Researcher: The site on the endoribonuclease YbeY from Pseudomonadota has a striking aspartate, set on a strand beside hydrophobic side chains.

The target is: MTISASNIEIQSVHRIPKSVSEDFIKDAILIAYNESRRVYDFDVSVNVRIVGIDEGTEINKEFKQKDAPTNVLAFVGDPDKENDLGIDAPSLGDIVVCYPVVEKESDELKKRVEYHFVNMIIHGFLHLMGYDHQDDQQEHEMNELTNKVLRSMMS

The starting minibinder is: MKKKEKSDKKIEKFKEYFKEKAPPFSNLLWADEEILEELIEFYKKYKFSPSFAIYLLEKRLKK

Modelled complex:
């Protein structure tokens, strides 16, 4: 395994559910990495930042030109390029979660907030790993993998 | 001094990398070597992607 808990940085600038520890978030990421199609032969890193409405809106305005927050944003890194440059533990990128948006969505969808929160993190992480939803097969693959990770964490 | 010269070559490689990944509004960061060195240290400490690190550093500097 070329990612470890020490290379997963979590910055909780906003509160998160008491039932979701940082170790739980890191475990979700580690499982998602192991289940993904891409494994790097060098150590990699990832950053997760949990923000509130003000910062979430500012980030979405700056990068997506939308004057509103969104649930999750992914800022894809280039770990192969960083490895070529000699950077230790090259970055997979950043996952930014706007917790108040996730909380509101969970209420509207009648889902447990803990489940929806971790789902957003896994979704963002898989995007960093090169998954996206440009076609039906890619979307299905991403959803299948996300569900597999969540089932593993519930067992 | 040889250590300083090797560090300058590494900084130049980071500068090229960040220019490739940077959002358009960050051009002013490349004009100032002190700001670039701050960006590299910020990046190493927090493991932000290049574009997000530039965003956060610019936000801090505008204050």
């Amino acid at each position: 395994m070329t990612i470890s808990a020490s290379n997963i940085e979590i910055q909780s600038v906003h509160r998160i559910p008491k039932s979701v520890s940082e170790d739980f978030i890191k475990d979700a990421i580690l499982i998602a990495y192991n289940e993904s199609r891409r494994v790097y032969d060098f150590d990699v890193s990832v950053n997760v930042r949990i923000v509130g409405i003000d910062e979430g809106t500012e980030i979405n305005k700056e990068f997506k030109q939308k004057d509103a927050p969104t649930n999750v944003l992914a800022f894809v890194g280039d770990p192969d390029k960083e490895n070529d440059l000699g950077i230790d533990a090259p970055s997979l990128g950043d996952i930014v979660v706007c917790y108040p948006v996730v909380e509101k969505e969970s209420d509207e969808l009648k889902k447990r907030v803990e489940y929806h929160f971790v789902n957003m993190i896994i979704h963002g992480f898989l995007h960093l790993m090169g998954y996206d939803h440009q076609d039906d097969q890619q979307e299905h693959e991403m959803n299948e993998l996300t569900n597999k990770v969540l089932r593993s964490m519930m067992s | 001094m040889k250590k300083k010269e090797k560090s300058d070559k590494k900084i130049e490689k980071f500068k090229e990398y960040f220019k490739e990944k940077a959002p358009p509004f960050s051009n002013l960061l490349w004009a100032d070597e002190e700001i670039l060195e701050e960006l590299i240290e910020f990046y190493k400490k927090y493991k932000f992607s290049p574009s997000f690190a530039i965003y956060l550093l610019e936000k801090r500097l505008k204050k």

What kind of evidence do we have?

Modeller: All structures and outcomes here are computed, since none of these binders has been made or assayed. Each variant carries one replacement in the binder and is compared with the incumbent, the best design so far.

Researcher: Take tyrosine 46 to histidine. This loop residue grazes the target's Glu9, Gln11 and Asn47.

Modeller: Computed binding is about level, so the starting design stays. Histidine skims the same residues, suggesting that little depends on this ring.

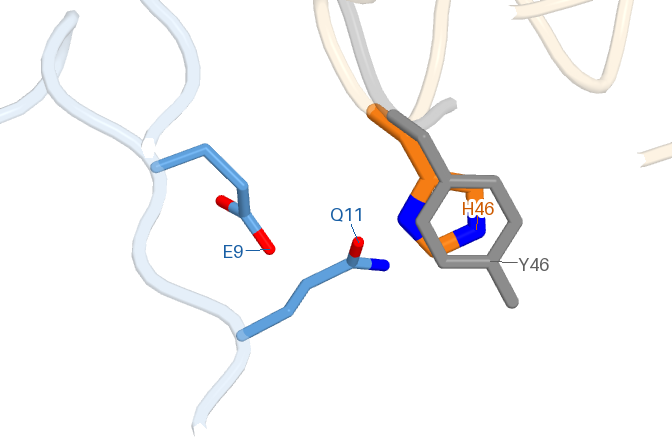
Tyrosine 46 to histidine near Glu9 and Gln11, with the old side chain gray, the new one orange and target residues blue. The close-ups each come from a single predicted structure, whose polar contacts are dashed; the text goes by what most predictions agree on, which may be fewer bonds.

Researcher: What about proline 50 to histidine? The proline, in helix 4, lightly touches the target's Glu82.

Modeller: The calculation disfavors it. No reliable bound arrangement emerges; perhaps the compact proline helps start the helix.

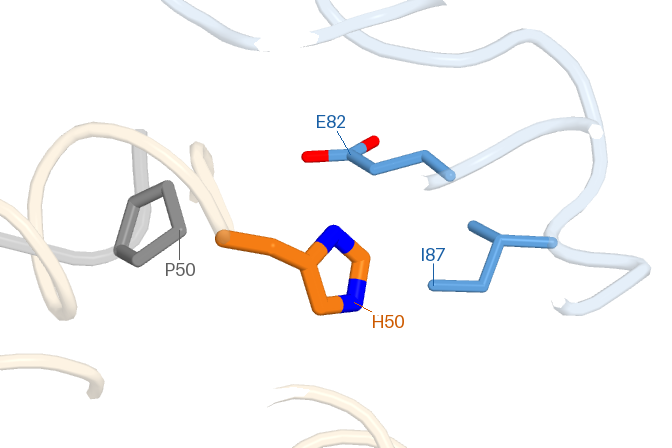
Proline 50 to histidine near target Glu82 and Ile87.

Researcher: And phenylalanine 25 to glutamine, in a loop that brushes the target's Glu62?

Modeller: The score hardly separates it from the incumbent, which stays. Glutamine makes the same glancing contact, so an aromatic ring seems optional.

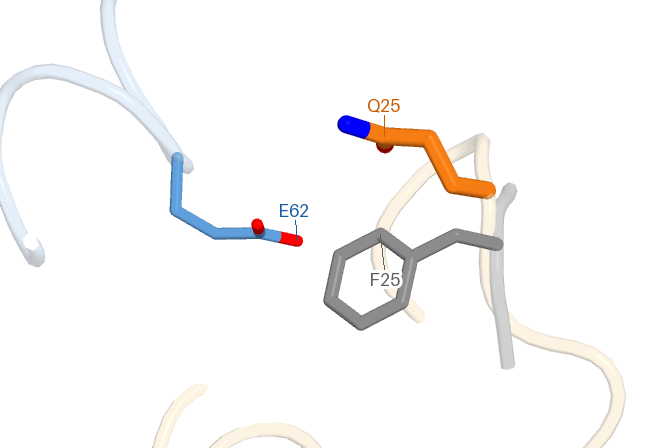
Phenylalanine 25 to glutamine near target Glu62.

Researcher: In helix 1, Phe14 rests against the target's Ile87. How does phenylalanine 14 to aspartate fare?

Modeller: It is expected to be a weaker binder. Its placement is uncertain, but a short, charged side chain is probably a poor partner for isoleucine.

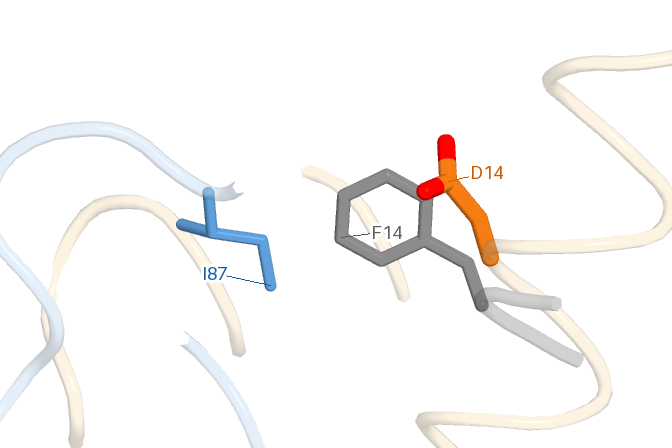
Phenylalanine 14 to aspartate, overlaid on the incumbent's pose, with target Ile87.

Researcher: Glu20, in the same helix, forms a salt bridge with the target's Lys81. What of glutamate 20 to aspartate?

Modeller: Computed binding goes down, and the complex is poorly defined. Aspartate keeps the charge but is a carbon shorter, so it may not reach the lysine.

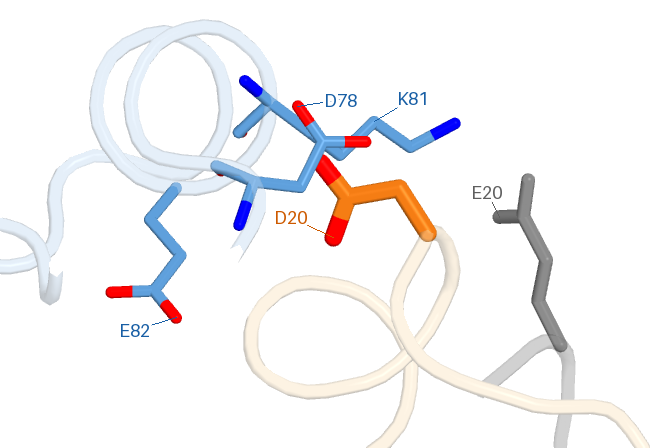
Glutamate 20 to aspartate, overlaid on the incumbent's pose, with target Asp78, Lys81 and Glu82.

Researcher: Consider lysine 13 to glutamine. The lysine lies against the target's Leu85.

Modeller: It is probably inferior by the score. There is no dependable model of its contacts, though lysine's longer hydrocarbon stem might cover the leucine better.

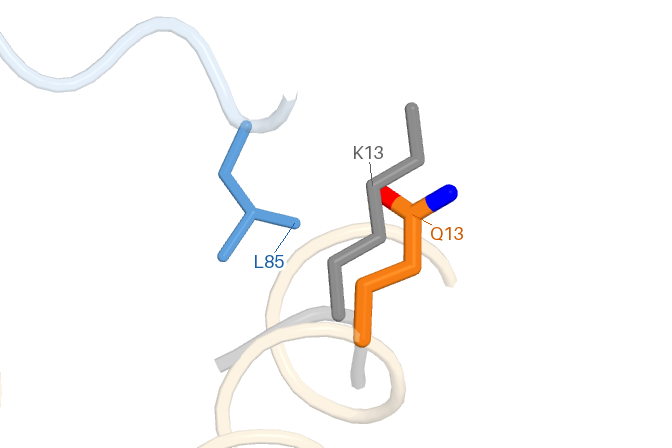
Lysine 13 to glutamine near target Leu85.

Researcher: Tyr17 packs against the target's Lys81, Glu82 and Leu85, and hydrogen-bonds to Glu82. What happens with tyrosine 17 to proline?

Modeller: The variant is predicted to bind more weakly and has no clear placement. Proline lacks both ring surface and hydroxyl, and it may also kink helix 1.

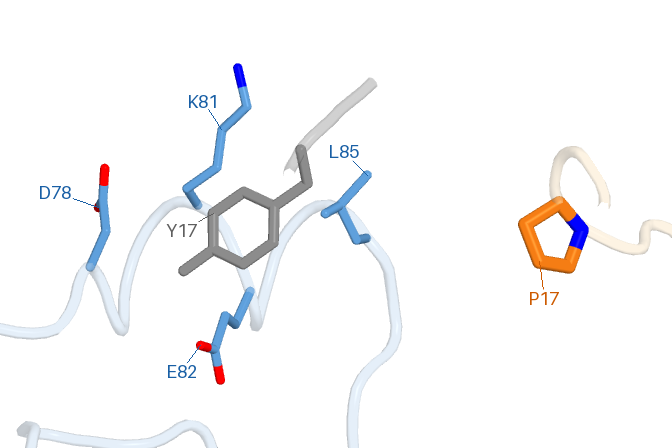
Tyrosine 17 to proline, overlaid on the incumbent's pose, with target Asp78, Lys81, Glu82 and Leu85.

Researcher: Loop residue Ser49 hydrogen-bonds to the target's Asp94 through both backbone and side chain. What about serine 49 to glycine?

Modeller: Computed binding goes up, and this becomes the incumbent. Only the backbone bond survives. The binder's Pro23 now meets the target's Phe63 and its Lys47 meets Glu9, while its Phe48 leaves Asp94. Glycine may let the loop settle more comfortably, outweighing the lost hydroxyl.

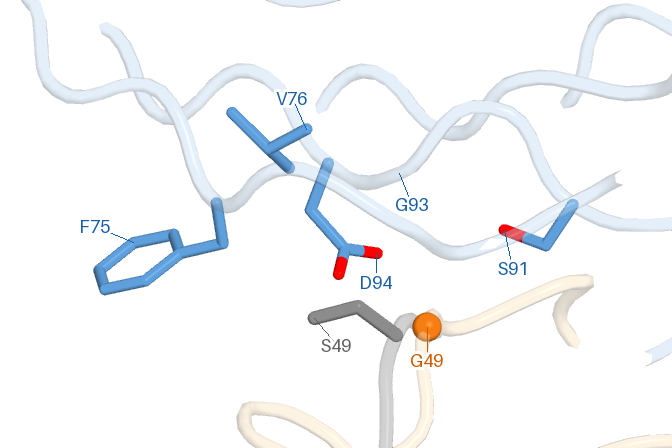
Serine 49 to glycine near target Phe75, Val76, Gly93 and Asp94.

Researcher: Next door is proline 50 to isoleucine, where the proline just grazes the target's Glu82.

Modeller: The calculation strongly disfavors it, and no trustworthy complex emerges. Histidine and isoleucine are both larger and both lack proline's backbone constraint, so fit or local shape probably matters more than that faint contact.

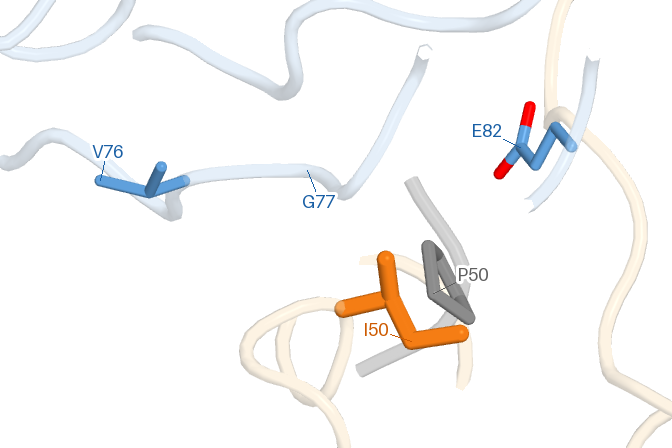
Proline 50 to isoleucine near target Val76, Gly77 and Glu82.

Researcher: And lysine 62 to arginine, near the end of helix 4? The lysine has no lasting contact with the target.

Modeller: This is superior by the score and takes over, keeping Gly49. Arginine has no stable partner in this model either, so direct contact doesn't explain the gain. Elsewhere, the binder's Lys10 and Phe14 pick up the target's Leu85, and its Tyr17 bonds to the backbone of Asp78. The binder's Lys21 loses its salt bridge to Asp78, and its Phe25 leaves the target's Glu62.

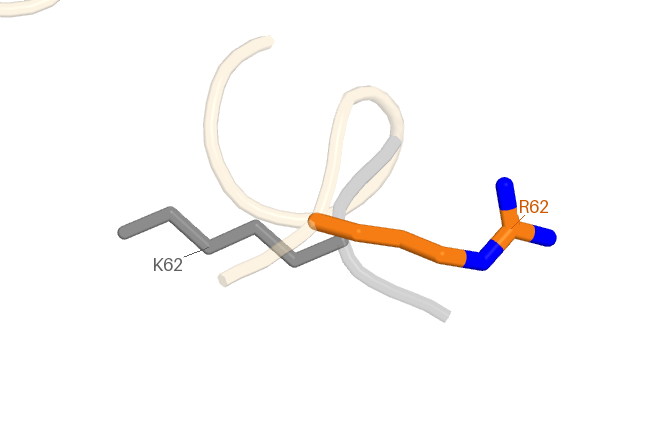
Lysine 62 to arginine, with no target residue close enough to draw.

Researcher: In the incumbent, Phe52 of helix 4 sits against the target's Arg49, Ile59 and Asp94. How about phenylalanine 52 to methionine?

Modeller: It is predicted to bind much more tightly, so Met52 joins Gly49 and Arg62 in the incumbent. Methionine nestles among the target's Ile59, Phe63, Phe75, Asp94 and Val96, and the backbones of binder residues 51 and 52 now hydrogen-bond to Asp94. The binder's Tyr55 gains the target's Glu55 and its Leu56 gains Arg49, though its Lys47 loses a bond to Asn7. A flexible hydrophobic chain likely fits this hollow better than a rigid ring, letting the start of the helix close on the aspartate.

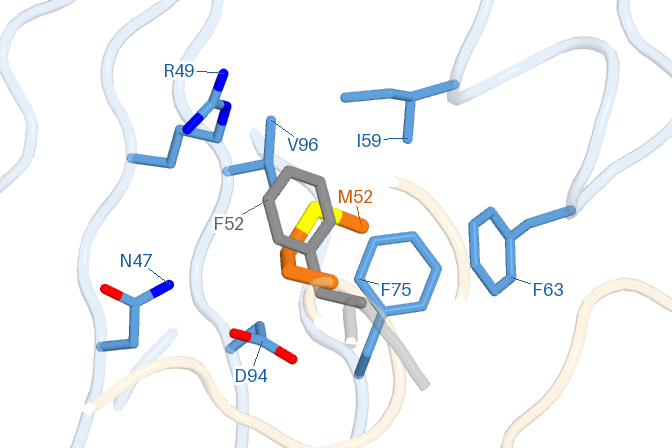
Phenylalanine 52 to methionine among target Arg49, Ile59, Phe63, Phe75, Asp94 and Val96.

Researcher: Phe14 now covers the target's Leu85 and Ile87. What does phenylalanine 14 to histidine do?

Modeller: Computed binding goes down sharply, leaving the placement unresolved. Histidine retains a ring but, like aspartate, is smaller and more polar, so this patch appears to need a large nonpolar partner.

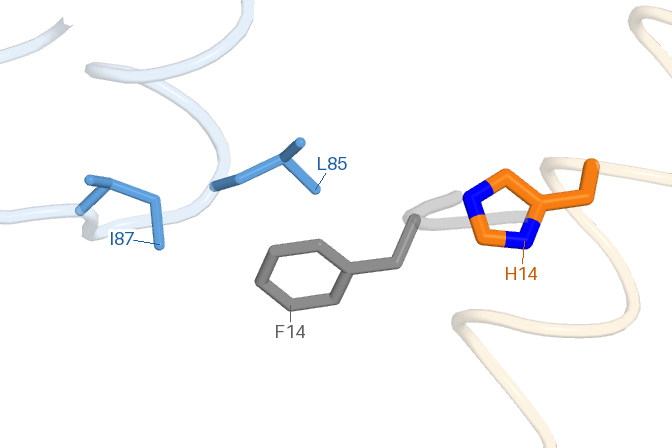
Phenylalanine 14 to histidine, overlaid on the incumbent's pose, with target Leu85 and Ile87.

Researcher: Take lysine 21 to tryptophan. The lysine hydrogen-bonds to the backbone of the target's Val76 and lies against Gly77.

Modeller: That is expected to be a far weaker binder. Tryptophan touches both residues but drops the hydrogen bond. The binder's Tyr17 also stops packing against the target's Asp78, and its Lys44 leaves Ile87. Exposed backbone seems to suit a slender donor better than a bulky ring.

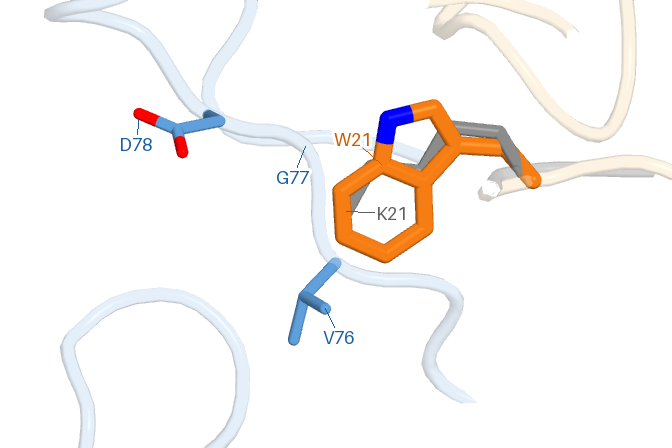
Lysine 21 to tryptophan near target Val76, Gly77 and Asp78.

Researcher: What of lysine 47 to arginine, in the loop resting on the target's Glu9?

Modeller: The calculation has no real preference, and the lysine stays. Arginine keeps that contact, presumably because either long, positive side chain serves.

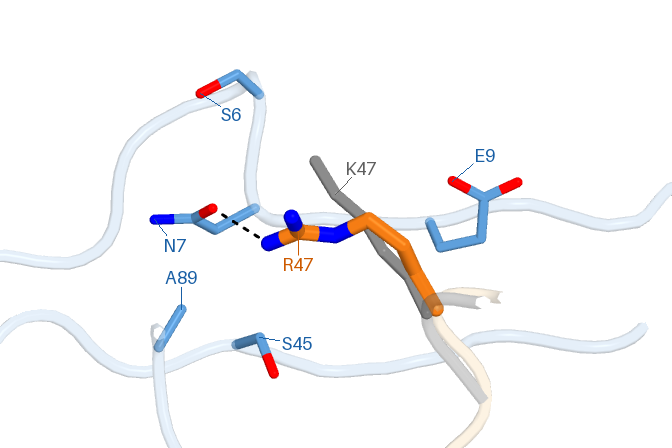
Lysine 47 to arginine near target Asn7, Glu9 and Ser45.

Researcher: In helix 3, Lys44 leans on the target's Ile87. And lysine 44 to leucine?

Modeller: Computed binding barely moves, so the incumbent holds. Leucine also meets Ile87, while the binder's Pro50 slips off the target's Gly77. Lysine's stem may already supply enough nonpolar surface.

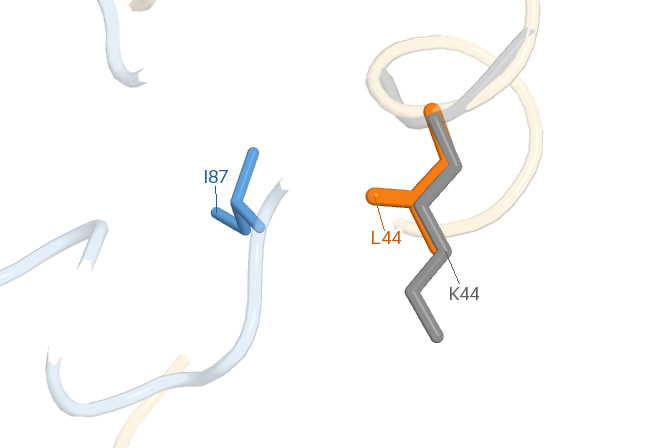
Lysine 44 to leucine beside target Ile87.

Researcher: How about leucine 28 to phenylalanine, in helix 2? The leucine makes no consistent target contact.

Modeller: It is roughly equal by the score and isn't carried forward. Phenylalanine finds no steady partner on the target either, which probably explains the indifference.

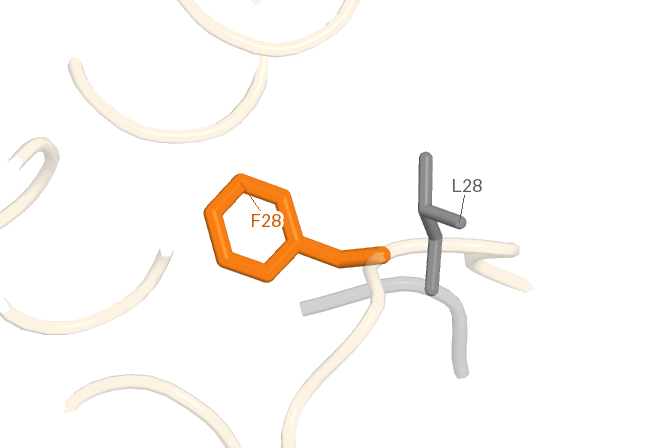
Leucine 28 to phenylalanine, with no target residue close enough to draw.

Researcher: Lys10, in helix 1, packs against the target's Leu85 and hydrogen-bonds to its backbone. What about lysine 10 to isoleucine?

Modeller: The variant is predicted to bind far more weakly, with no convincing bound arrangement. Isoleucine offers hydrophobic surface, but its side chain cannot donate that hydrogen bond, which may be the cost.

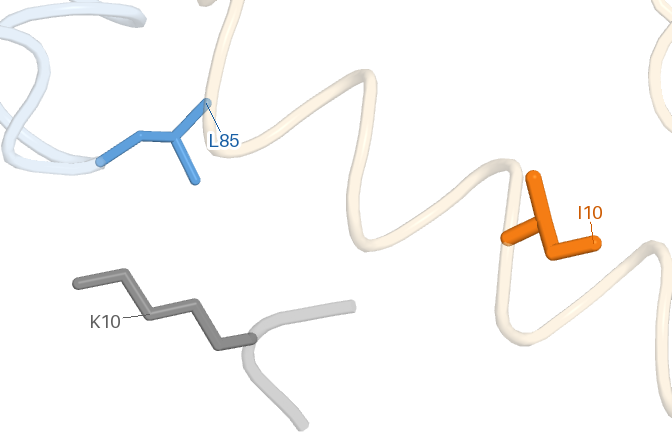
Lysine 10 to isoleucine, overlaid on the incumbent's pose, with target Leu85.

Researcher: Consider tyrosine 17 to arginine. The tyrosine now contacts the target's Asp78, Lys81, Glu82 and Leu85, bonding to Glu82 and the Asp78 backbone.

Modeller: It is greatly inferior by the score, and its contacts can't be assigned reliably. Despite the nearby acids, a positive charge is apparently no substitute. Together with the proline result, this suggests a need for tyrosine's broad ring and hydroxyl.

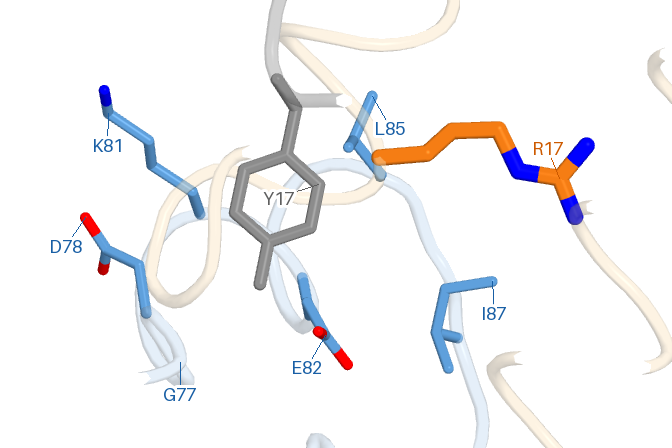
Tyrosine 17 to arginine, overlaid on the incumbent's pose, with target Asp78, Lys81, Glu82 and Leu85.

Researcher: Which design comes out best overall?

Modeller: The one combining serine 49 to glycine, lysine 62 to arginine and phenylalanine 52 to methionine. It is expected to be a much stronger binder than the start, and its interface is confidently modelled. In this complex, its Arg62 does form a salt bridge with the target's Glu62.

Its sequence is: MKKKEKSDKKIEKFKEYFKEKAPPFSNLLWADEEILEELIEFYKKYKFGPSMAIYLLEKRLRK

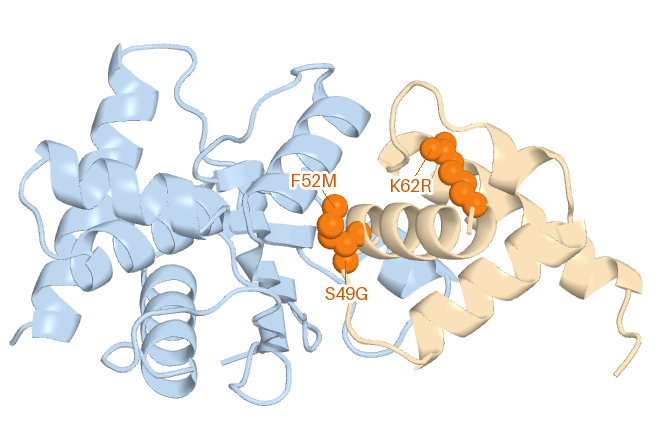
The whole final complex, with the target pale blue, the binder pale orange and side chains that differ from the start as orange spheres.

Researcher: So what does this target want from a binder?

Modeller: Around the target's Asp94, the predictions favor backbone hydrogen bonds from binder positions 49, 51 and 52, with glycine at 49 and proline at 50. They favor flexible, hydrophobic methionine at 52 against the target's Ile59, Phe63, Phe75 and Val96, and arginine over lysine at binder position 62.

Along binder helix 1, they favor phenylalanine at 14 over the target's Leu85 and Ile87, and tyrosine at 17 for both packing and hydrogen bonding. Long lysines suit 10 and 21, where they reach target backbone, and probably 13, while a full-length glutamate at 20 suits the target's Lys81.

Binder positions 25, 28, 44, 46 and 47 tolerate the replacements tried. The predictions argue against polar residues at 14, proline or arginine at 17, a shorter acid at 20, larger side chains at 50, and trading the lysines at 10 or 21 for hydrophobic bulk.